# An antibody Fv against a glutaredoxin-like domain

Our target is a glutaredoxin-like domain, DUF836. The site we care about is a helical stretch of its surface, together with nearby loops and strand residues.

Here is the target: MGGMTPLPRMSRKAQAPGRRRPPEERLVTLIGKPGCHLCDDARRIVADVCGRTGAAWEEKDITRDAELHRRYWEQIPVVLVDGEQHDFWRVDAERLRRALGA

And here is the starting Fv: VH: EVQLVQSGAEVKKPGSSVKVSCKASGGTFKDYLISWVRQAPGQGLEWMGVIYPIVDVPDYAQKFQGRVTITADESTSTAYMELSSLRSEDTAVYYCARRGFGSSPNPQTYWGQGTLVTVSS VL: NFMLTQPHSVSESPGKTVTISCTRSSGSIRRNSVQWYQQRPGSAPTTVIYRNSIRASGVPDRFSGSIDSSSNSASLTISGLKTEDEADYYCQSYDQDEVRMVFGGGTKLTVL

This is the structural model for those sequences.
Amino acid sequence: MGGMTPLPRMSRKAQAPGRRRPPEERLVTLIGKPGCHLCDDARRIVADVCGRTGAAWEEKDITRDAELHRRYWEQIPVVLVDGEQHDFWRVDAERLRRALGA
Amino acid sequence: EVQLVQSGAEVKKPGSSVKVSCKASGGTFKDYLISWVRQAPGQGLEWMGVIYPIVDVPDYAQKFQGRVTITADESTSTAYMELSSLRSEDTAVYYCARRGFGSSPNPQTYWGQGTLVTVSS
Amino acid sequence: NFMLTQPHSVSESPGKTVTISCTRSSGSIRRNSVQWYQQRPGSAPTTVIYRNSIRASGVPDRFSGSIDSSSNSASLTISGLKTEDEADYYCQSYDQDEVRMVFGGGTKLTVL
């Protein structure tokens, strides 16, 4: 007679509604280096998306930080959302907007 | 054109050290990384370590930590790999390999011609 | 950290197509780029494919590279196989967390 407790609904717990923080509470980090054409393209996209959604953003230069260099040199440009890797090489504005909850 | 030219073959005794050079031409030396990879007879490719010239920091495979030293000299566009306390199982062809950053205009890997190091008594 | 696993050998007849697999043991194959190298006996490796699918300069378009998330693998495909394609082939990626290059064990391609 044990175990009559109903199992929780696993699939409903993975749902997105109401769990996304608004863009104004999010941080986008662009990791790149000077003289990197793809990094320039990514910067324009990140700046535009963050400007339109209200998300904060920052940029980090791997040539001035040995730990960033070791970790990200192969992938730059890298975009993080709240410290988690979102995208690299090319940034898609629509995908970034969706990741921010906009 | 990118070229990597390595120093010549060497015969060494167990317990000694070897230092292999890798002179790079083509491109700006600080815009790329130099890895060292060895291949024992009949075996696959084994990564030993890398140097990132722009930050002047090497990283080493755990297996070689304490025995390998990788350095770079920007003024001569030359990287070096020194392996100490040589054993017979260190007999291998040693390659340098150069790769640019993932976003660089020339990101593919270029290989040196290889340097045979034979360790025998 | 992860390993890249390749078949030890593959063989196929001239004119046919061969595919060499490269399976990543943990983490996504998409996390870092995959390179493919060709090594003929007595020679240094040369790049065939970089960034998963881009042919290096001078490489014939019968060589192609791809990745597949469902099998967590990369593939090198050689169509119109020629006897000159007989060589060892290595896949390679980068372990970002352990900060190292990772090579597959190599595949000997025989053209019969």
């Amino acid at each position: 007679m044990g175990g009559m407790t109903p199992l929780p609904r696993m699939s409903r717990k993975a749902q997105a509604p109401g769990r996304r923080r608004p863009p104004e509470e999010r941080l986008v980090t662009l990791i790149g280096k000077p003289g990197c054409h793809l990094c320039d393209d990514a910067r324009r996209i990140v700046a535009d998306v963050c400007g339109r959604t209200g998300a904060a953003w920052e940029e980090k230069d791997i040539t001035r930080d040995a730990e960033l260099h070791r970790r990200y040199w192969e992938q730059i440009p890298v975009v993080l959302v709240d410290g988690e890797q979102h995208d690299f090489w090319r940034v898609d504005a629509e995908r970034l907007r969706r990741a921010l909850g906009a | 054109e990118v070229q990597l030219v390595q120093s010549g073959a060497e015969v060494k005794k167990p317990g000694s050290s070897v230092k292999v050079s890798c002179k790079a031409s083509g491109g700006t030396f600080k815009d790329y990384l130099i890895s060292w990879v060895r291949q024992a007879p009949g075996q696959g490719l084994e990564w030993m370590g890398v140097i990132y010239p722009i930050v002047d920091v090497p990283d080493y495979a755990q297996k070689f930590q304490g025995r390998v030293t990788i350095t770079a000299d920007e003024s001569t566009s030359t990287a070096y790999m020194e392996l100490s306390s040589l054993r017979s199982e260190d007999t291998a062809v040693y390659y340098c390999a150069r790769r640019g950053f993932g976003s660089s205009p020339n990101p593919q890997t270029y290989w040196g011609q290889g340097t045979l190091v034979t360790v025998s008594s | 950290n992860f390993m890249l696993t390749q078949p030890h050998s593959v063989s196929e007849s001239p004119g046919k197509t061969v595919t060499i697999s490269c399976t990543r043991s943990s983490g996504s194959i998409r996390r870092n780029s995959v390179q493919w190298y060709q090594q003929r006996p007595g020679s240094a490796p040369t790049t065939v494919i970089y960034r998963n699918s881009i042919r290096a300069s001078g490489v014939p378009d019968r060589f192609s590279g791809s990745i597949d998330s469902s099998s967590n693998s990369a593939s090198l495909t050689i169509s119109g196989l020629k006897t000159e394609d007989e060589a060892d082939y290595y896949c390679q990626s980068y372990d970002q967390d352990e900060v190292r290059m990772v090579f597959g064990g190599g595949t000997k391609l025989t053209v019969l």

Antibody residues carry H: for the heavy chain or L: for the light, and are numbered sequentially along each chain. Anything without a prefix belongs to the target, so H69 is a target histidine. The site centers on H69 through Q75, with K33, I62, T63, I76 and W89 in the surrounding loops.

None of these antibodies has been made or tested, so every structure and binding effect here is a prediction. In each round we compare a mutation with the parent sequence, meaning the best design so far.

## Around W73 and E74

We begin with H:Y52I in CDR-H2, where the tyrosine lies against H69, R70 and W73. Computationally, this variant binds far less well than the parent sequence. It cannot be placed on the target with confidence, so we have no new contacts to inspect. Plausibly, a short, branched side chain cannot stand in for the broad ring. We keep the tyrosine.

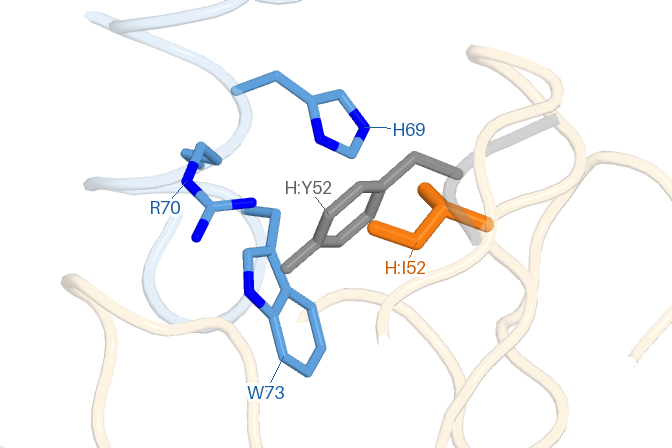
H:Y52I, with the old side chain in gray, the new one in orange, and target residues H69, R70 and W73 in blue. Each close-up shows one of several predicted models, with close polar atoms joined by dashes; the text follows the consensus of the predictions, so the two can differ.

Round two is L:S33V in CDR-L1. This serine hydrogen-bonds to E74 through both backbone and side chain, and touches W89. When you put valine here, predicted affinity falls. Again the binding geometry is uncertain, but a branched side chain may be too bulky this close to E74. The serine stays.

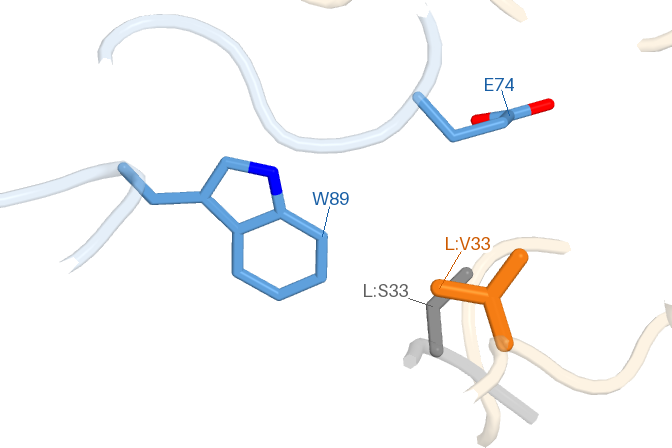
L:S33V beside target residues E74 and W89.

Now take H:L33V in CDR-H1, where leucine rests on W73. With this mutation, the modelled antibody appears to bind more tightly. Valine still touches W73, and CDR-H3 gains backbone-to-backbone hydrogen bonds, from H:G102 to W73 and from H:S103 to I76, although L:S33 loses its backbone bond to E74. Perhaps the smaller side chain lets CDR-H3 settle against the target. H:L33V enters the parent sequence.

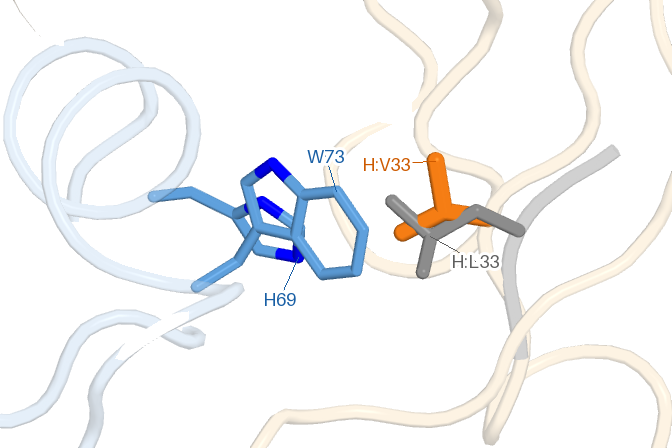
H:L33V with target residues H69 and W73.

## CDR-H2 and the light-chain flank

Round four, H:I54T, changes a CDR-H2 isoleucine that contacts T63 and H69. The variant's predicted engagement with the target remains about steady. Threonine reaches the same residues, while H:G102 gains a backbone bond to E74 and H:F101 loses touch with I62. This spot seems to accept a polar side chain of similar shape, but with no clear gain we leave it alone.

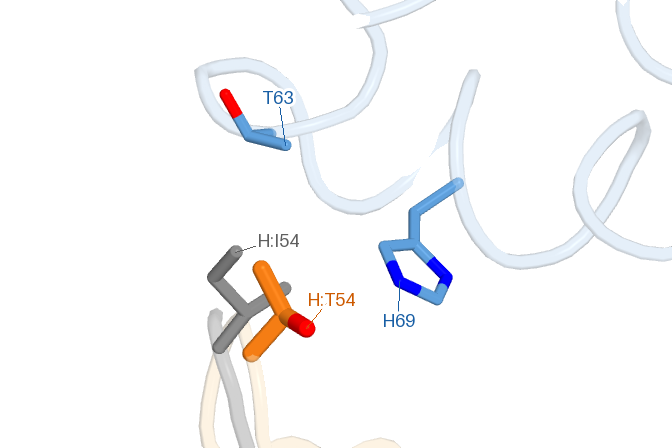
H:I54T next to T63 and H69 of the target.

Over in CDR-L2, L:R51I replaces an arginine that leans on W89. If you make this mutation, computed binding more or less stays put. Isoleucine also meets W89, which suggests the contact needs no positive charge. The backbone bonds from round three drop out, as does the packing of H:S103 on I76, so we should be wary of crediting those bonds too heavily. The parent sequence is unchanged.

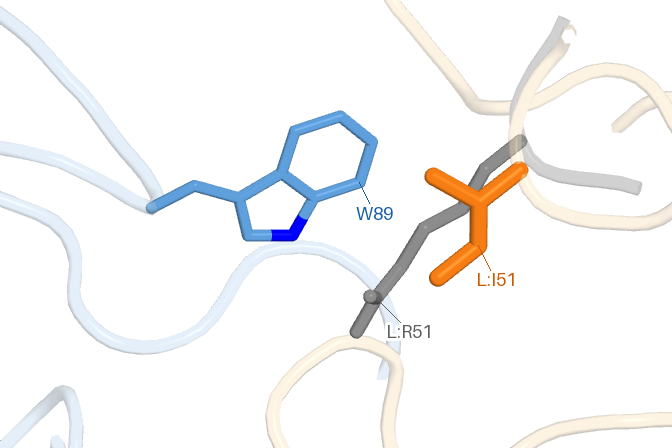
L:R51I and the target's W89.

Next comes H:D59Q, at a CDR-H2 aspartate that forms a salt bridge with R70. Introduced into this binder, it is a large predicted setback for binding. Glutamine only grazes R70, and a hydrogen bond gained between L:Y94 and the R70 backbone does not compensate. The likely cost is the charge pairing, which a neutral amide cannot supply. We hold on to the aspartate.

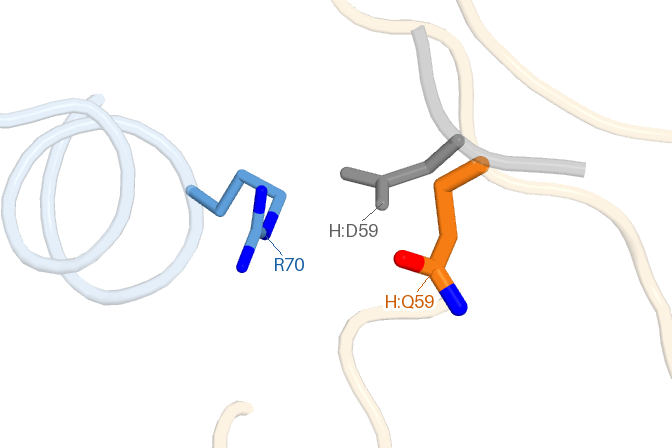
H:D59Q alongside target residue R70.

Round seven, H:Y52L, returns to the tyrosine that covers H69, R70 and W73. Computationally, the leucine variant compares very unfavorably with the parent sequence. Yet leucine touches the same residues, and the only loss elsewhere is the hydrogen bond from L:N32 to E74. Those contacts hardly explain so large a drop; a flat ring may simply fit this surface better. Tyrosine remains.

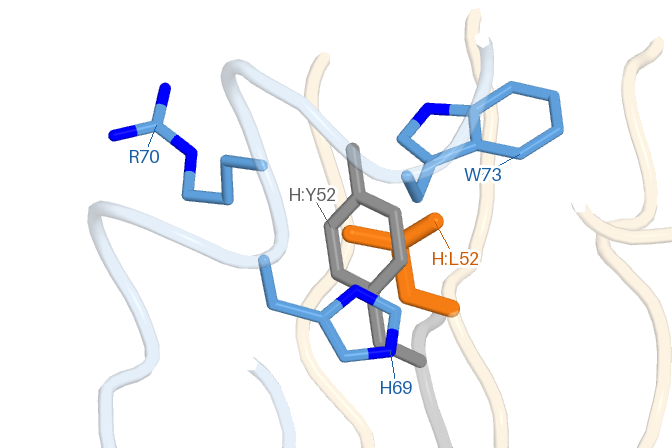
H:Y52L among target residues H69, R70 and W73.

What about L:N32R? In the parent sequence, this CDR-L1 asparagine hydrogen-bonds to E74. When you put in arginine, affinity is predicted to fall. The longer side chain bonds instead to the R71 backbone and to Q75, and lies against Q75, while L:Q96 loses its own contacts with R71 and Q75. Arginine seems to take over a neighbor's partners while abandoning E74, and we set it aside.

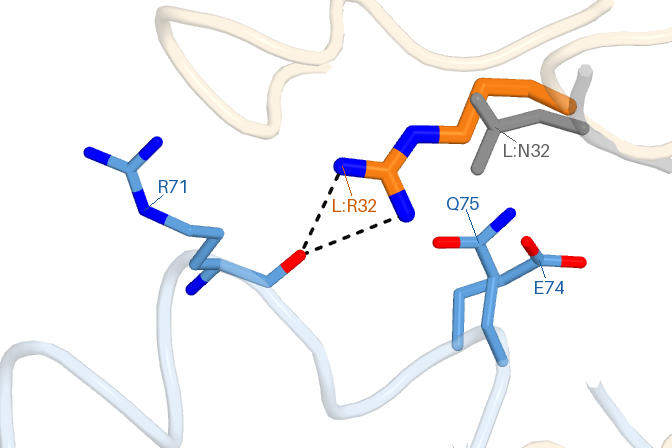
L:N32R with R71, E74 and Q75 of the target.

## CDR-H3 and CDR-L1

Round nine is H:F101Y. This CDR-H3 phenylalanine sits among K33, I62, H69, W73 and I76. With tyrosine, the binder appears in the prediction to hold the target more tightly. The ring keeps all those partners and adds a hydrogen bond to H69, while H:V55 loses a contact with A66. The new hydroxyl probably helps by giving the histidine a polar partner. We carry H:F101Y forward along with H:L33V.

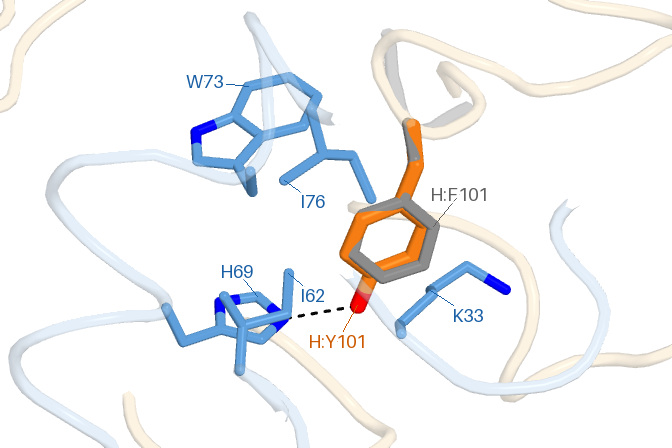
H:F101Y amid target residues K33, I62, H69, W73 and I76.

In the same loop, H:R99Y replaces an arginine that lies against W73 and forms a salt bridge with E74. This variant's engagement with the target is expected to intensify. Tyrosine gives up the salt bridge but stays on W73. Meanwhile H:D31 pairs with K33, H:D59 adds packing against R70, and H:G102 bonds to the E74 backbone. An aromatic neighbor may suit the tryptophan better, or the benefit may come through those adjustments. H:R99Y joins the parent sequence.

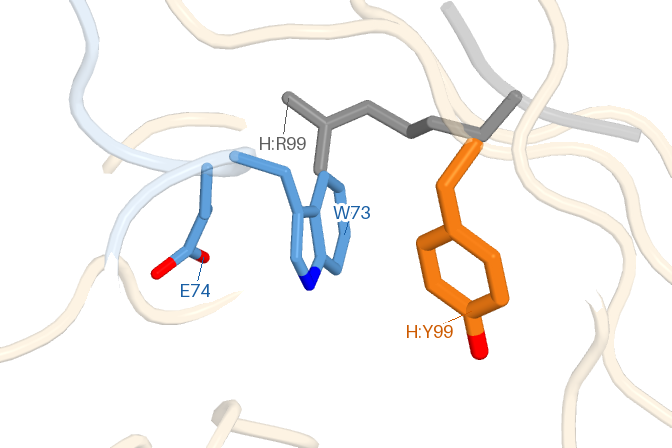
H:R99Y beside the target's W73 and E74.

Now consider H:Y101D, which removes the ring touching K33, I62, H69, W73 and I76, along with its hydrogen bond to H69. If you make this mutation, predicted binding stays roughly where it was. Aspartate retains contact with W73 and forms a salt bridge with K33. Elsewhere, H:V55 regains A66 and L:N32 bonds to E74, while H:D59 loses its packing on R70. The new charge pair may offset the lost ring. We continue with tyrosine.

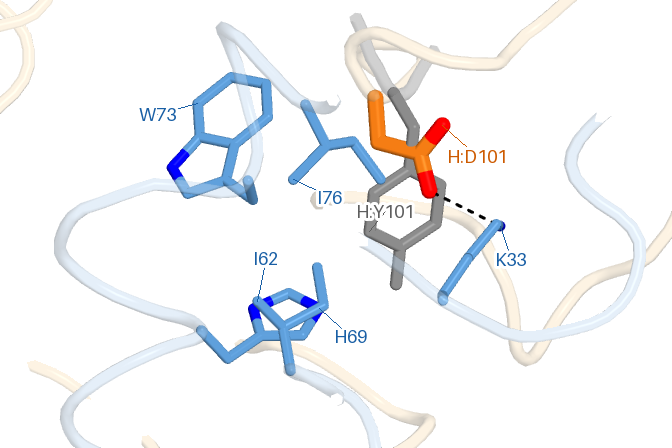
H:Y101D with target residues K33, I62, H69, W73 and I76.

Round twelve is L:S33G. In the current parent sequence, this serine touches only W89. Introduced here, glycine is an essentially neutral change for computed binding. It leaves W89 and makes a backbone hydrogen bond to E74; L:N32 also bonds to E74, while H:G102 lets go of it. Set beside the valine result, this suggests that smallness matters more than the hydroxyl. We don't take the glycine forward.

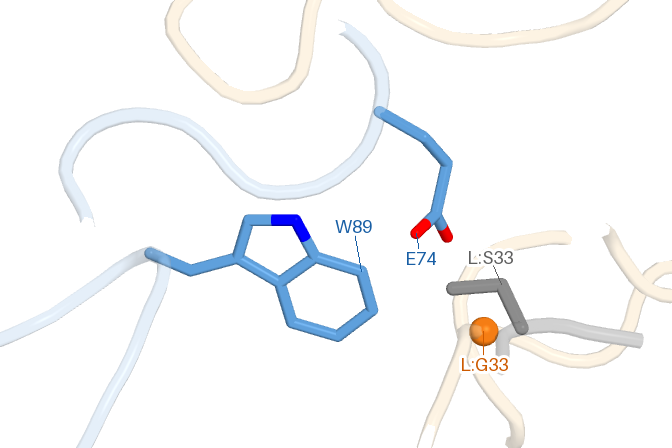
L:S33G near E74 and W89 of the target.

Then we have H:Y101F, which strips the hydroxyl bonded to H69 from the ring lying among K33, I62, H69, W73 and I76. Computationally, this variant binds less well than the parent sequence. The ring's packing survives, but the H69 bond goes, as do the H:S103 backbone bond to I76 and the H:D59 packing on R70. Added contacts with A66 and E74 don't make up for it. Taken with the aspartate, this suggests the position rewards a polar interaction, so tyrosine stays.

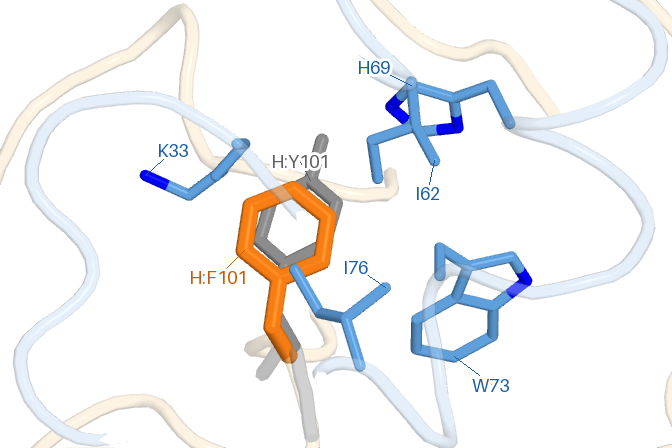
H:Y101F surrounded by the target's K33, I62, H69, W73 and I76.

## CDR-H2 and CDR-L3 along the helix

Round fourteen, H:V55G, concerns a CDR-H2 valine nestled against T63 and H69. When you put glycine there, modelled affinity drops. Glycine makes no lasting contact with the target, though L:N32 and L:S33 pick up hydrogen bonds to E74. Lost packing is the likely cause, perhaps together with a floppier loop. We keep the valine.

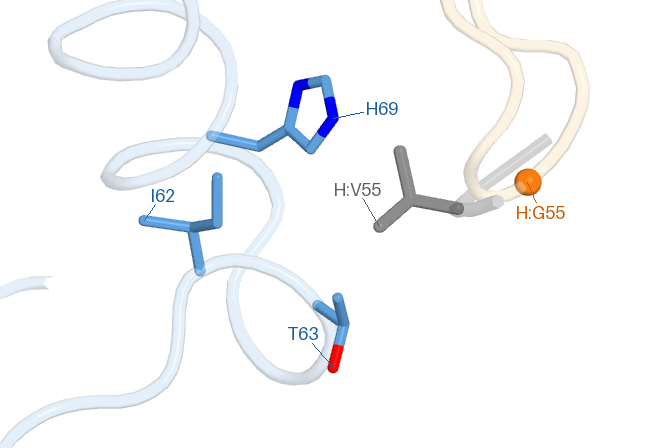
H:V55G with target residues I62, T63 and H69.

Turn to CDR-L3 and L:V99Y, where valine touches R70. With tyrosine, the modelled binder appears to bind about as tightly. The larger side chain spreads over E67, R70 and R71 and hydrogen-bonds to E67. Other residues gain contacts with H69 and E74, while H:D59 loses its packing on R70. The contacts don't explain why this broader footprint brings no clear gain. The parent sequence stands.

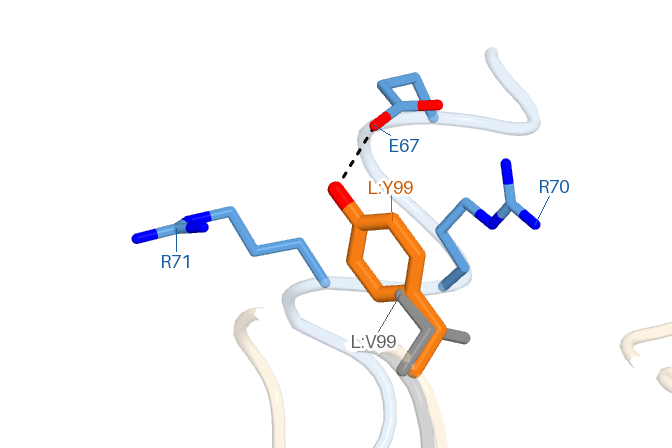
L:V99Y alongside E67, R70 and R71 of the target.

H:Y52D puts an acid in place of the tyrosine spanning H69, R70 and W73. This variant's predicted engagement fades sharply. Aspartate touches and hydrogen-bonds to H69 but no longer reaches R70 or W73, and the antibody shifts on the target. We can infer that the ring helps seat the binder against the helix. The mutation is dropped.

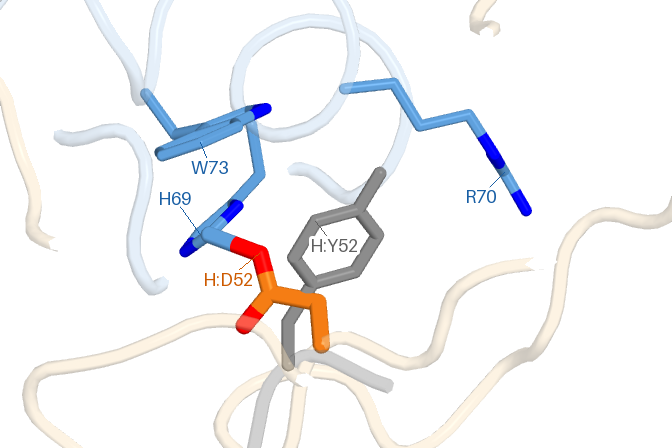
H:Y52D next to target residues H69, R70 and W73.

Round seventeen is L:Y94K. This CDR-L3 tyrosine hydrogen-bonds to W73 and the R70 backbone, and rests against W73 and E74. If you make it lysine, computed binding goes down. Lysine keeps that packing and bonds to the backbones of R70 and R71, and L:N32 bonds to E74. However, the hydrogen bond to W73 is gone, and H:Y52 comes off R70. Those losses may be responsible, as may a positive charge so near the target's arginines. We retain the tyrosine.

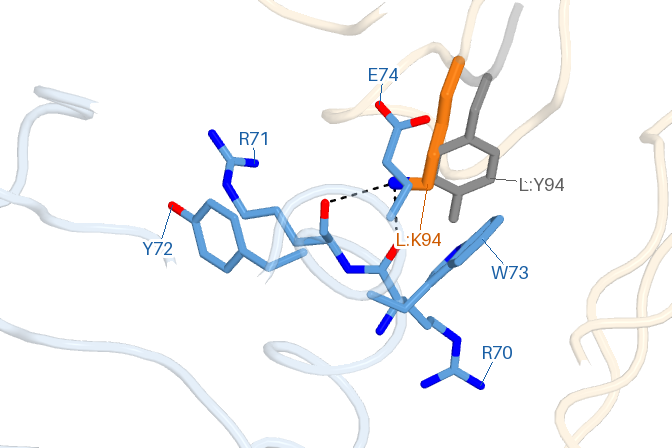
L:Y94K with the target's R70, R71, Y72, W73 and E74.

H:Y52W sets a larger ring where tyrosine meets H69, R70 and W73. Introduced into this binder, it is predicted to be about neutral for binding. Tryptophan covers the same residues, while L:Y94 loses its contact with E74. Given how isoleucine, leucine and aspartate fare, an aromatic face seems to be what counts here. The parent sequence keeps its tyrosine.

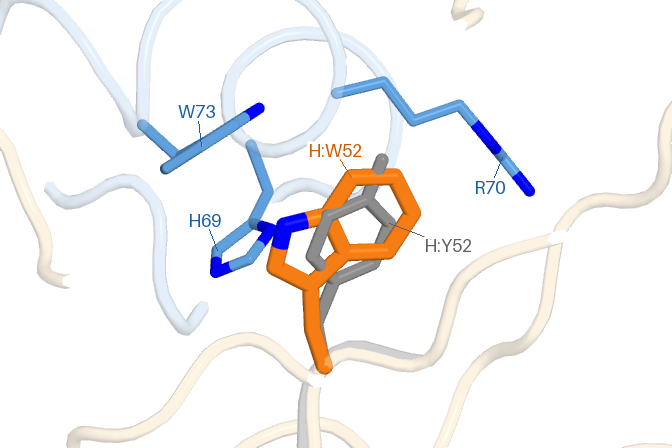
H:Y52W beside H69, R70 and W73 of the target.

## The whole interface

The best design of the series is H:L33V/H:R99Y/H:F101Y. It is predicted to bind far better than the starting Fv, and its interface is modelled with confidence.

Here is its sequence: VH: EVQLVQSGAEVKKPGSSVKVSCKASGGTFKDYVISWVRQAPGQGLEWMGVIYPIVDVPDYAQKFQGRVTITADESTSTAYMELSSLRSEDTAVYYCARYGYGSSPNPQTYWGQGTLVTVSS VL: NFMLTQPHSVSESPGKTVTISCTRSSGSIRRNSVQWYQQRPGSAPTTVIYRNSIRASGVPDRFSGSIDSSSNSASLTISGLKTEDEADYYCQSYDQDEVRMVFGGGTKLTVL

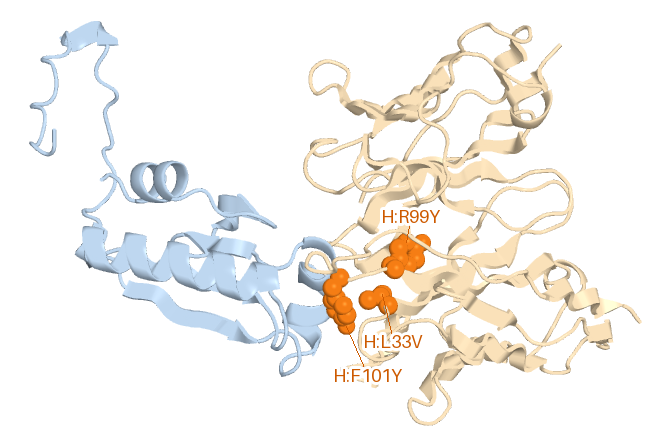
The whole final complex, with the target in pale blue, the binder in pale orange, and the side chains of H:L33V/H:R99Y/H:F101Y as orange spheres.

So what does this target want? The predictions favor surrounding W73 with an aromatic ring at H:52, valine over leucine at H:33, tyrosine over arginine at H:99, and tyrosine over lysine at L:94. At H:101 they favor a side chain that finds a polar partner, whether tyrosine reaching H69 or aspartate reaching K33. They also favor an acid at H:59 to pair with R70, a side chain such as valine at H:55 to cover T63 and H69, and something small at L:33. There is more latitude at H:54, L:51 and L:99, at least for the substitutions tried.

Above all, the predictions argue against losing the ring at H:52 or the charge at H:59. They also discourage glycine at H:55, valine at L:33, and an arginine at L:32 that reaches for partners its neighbor already holds.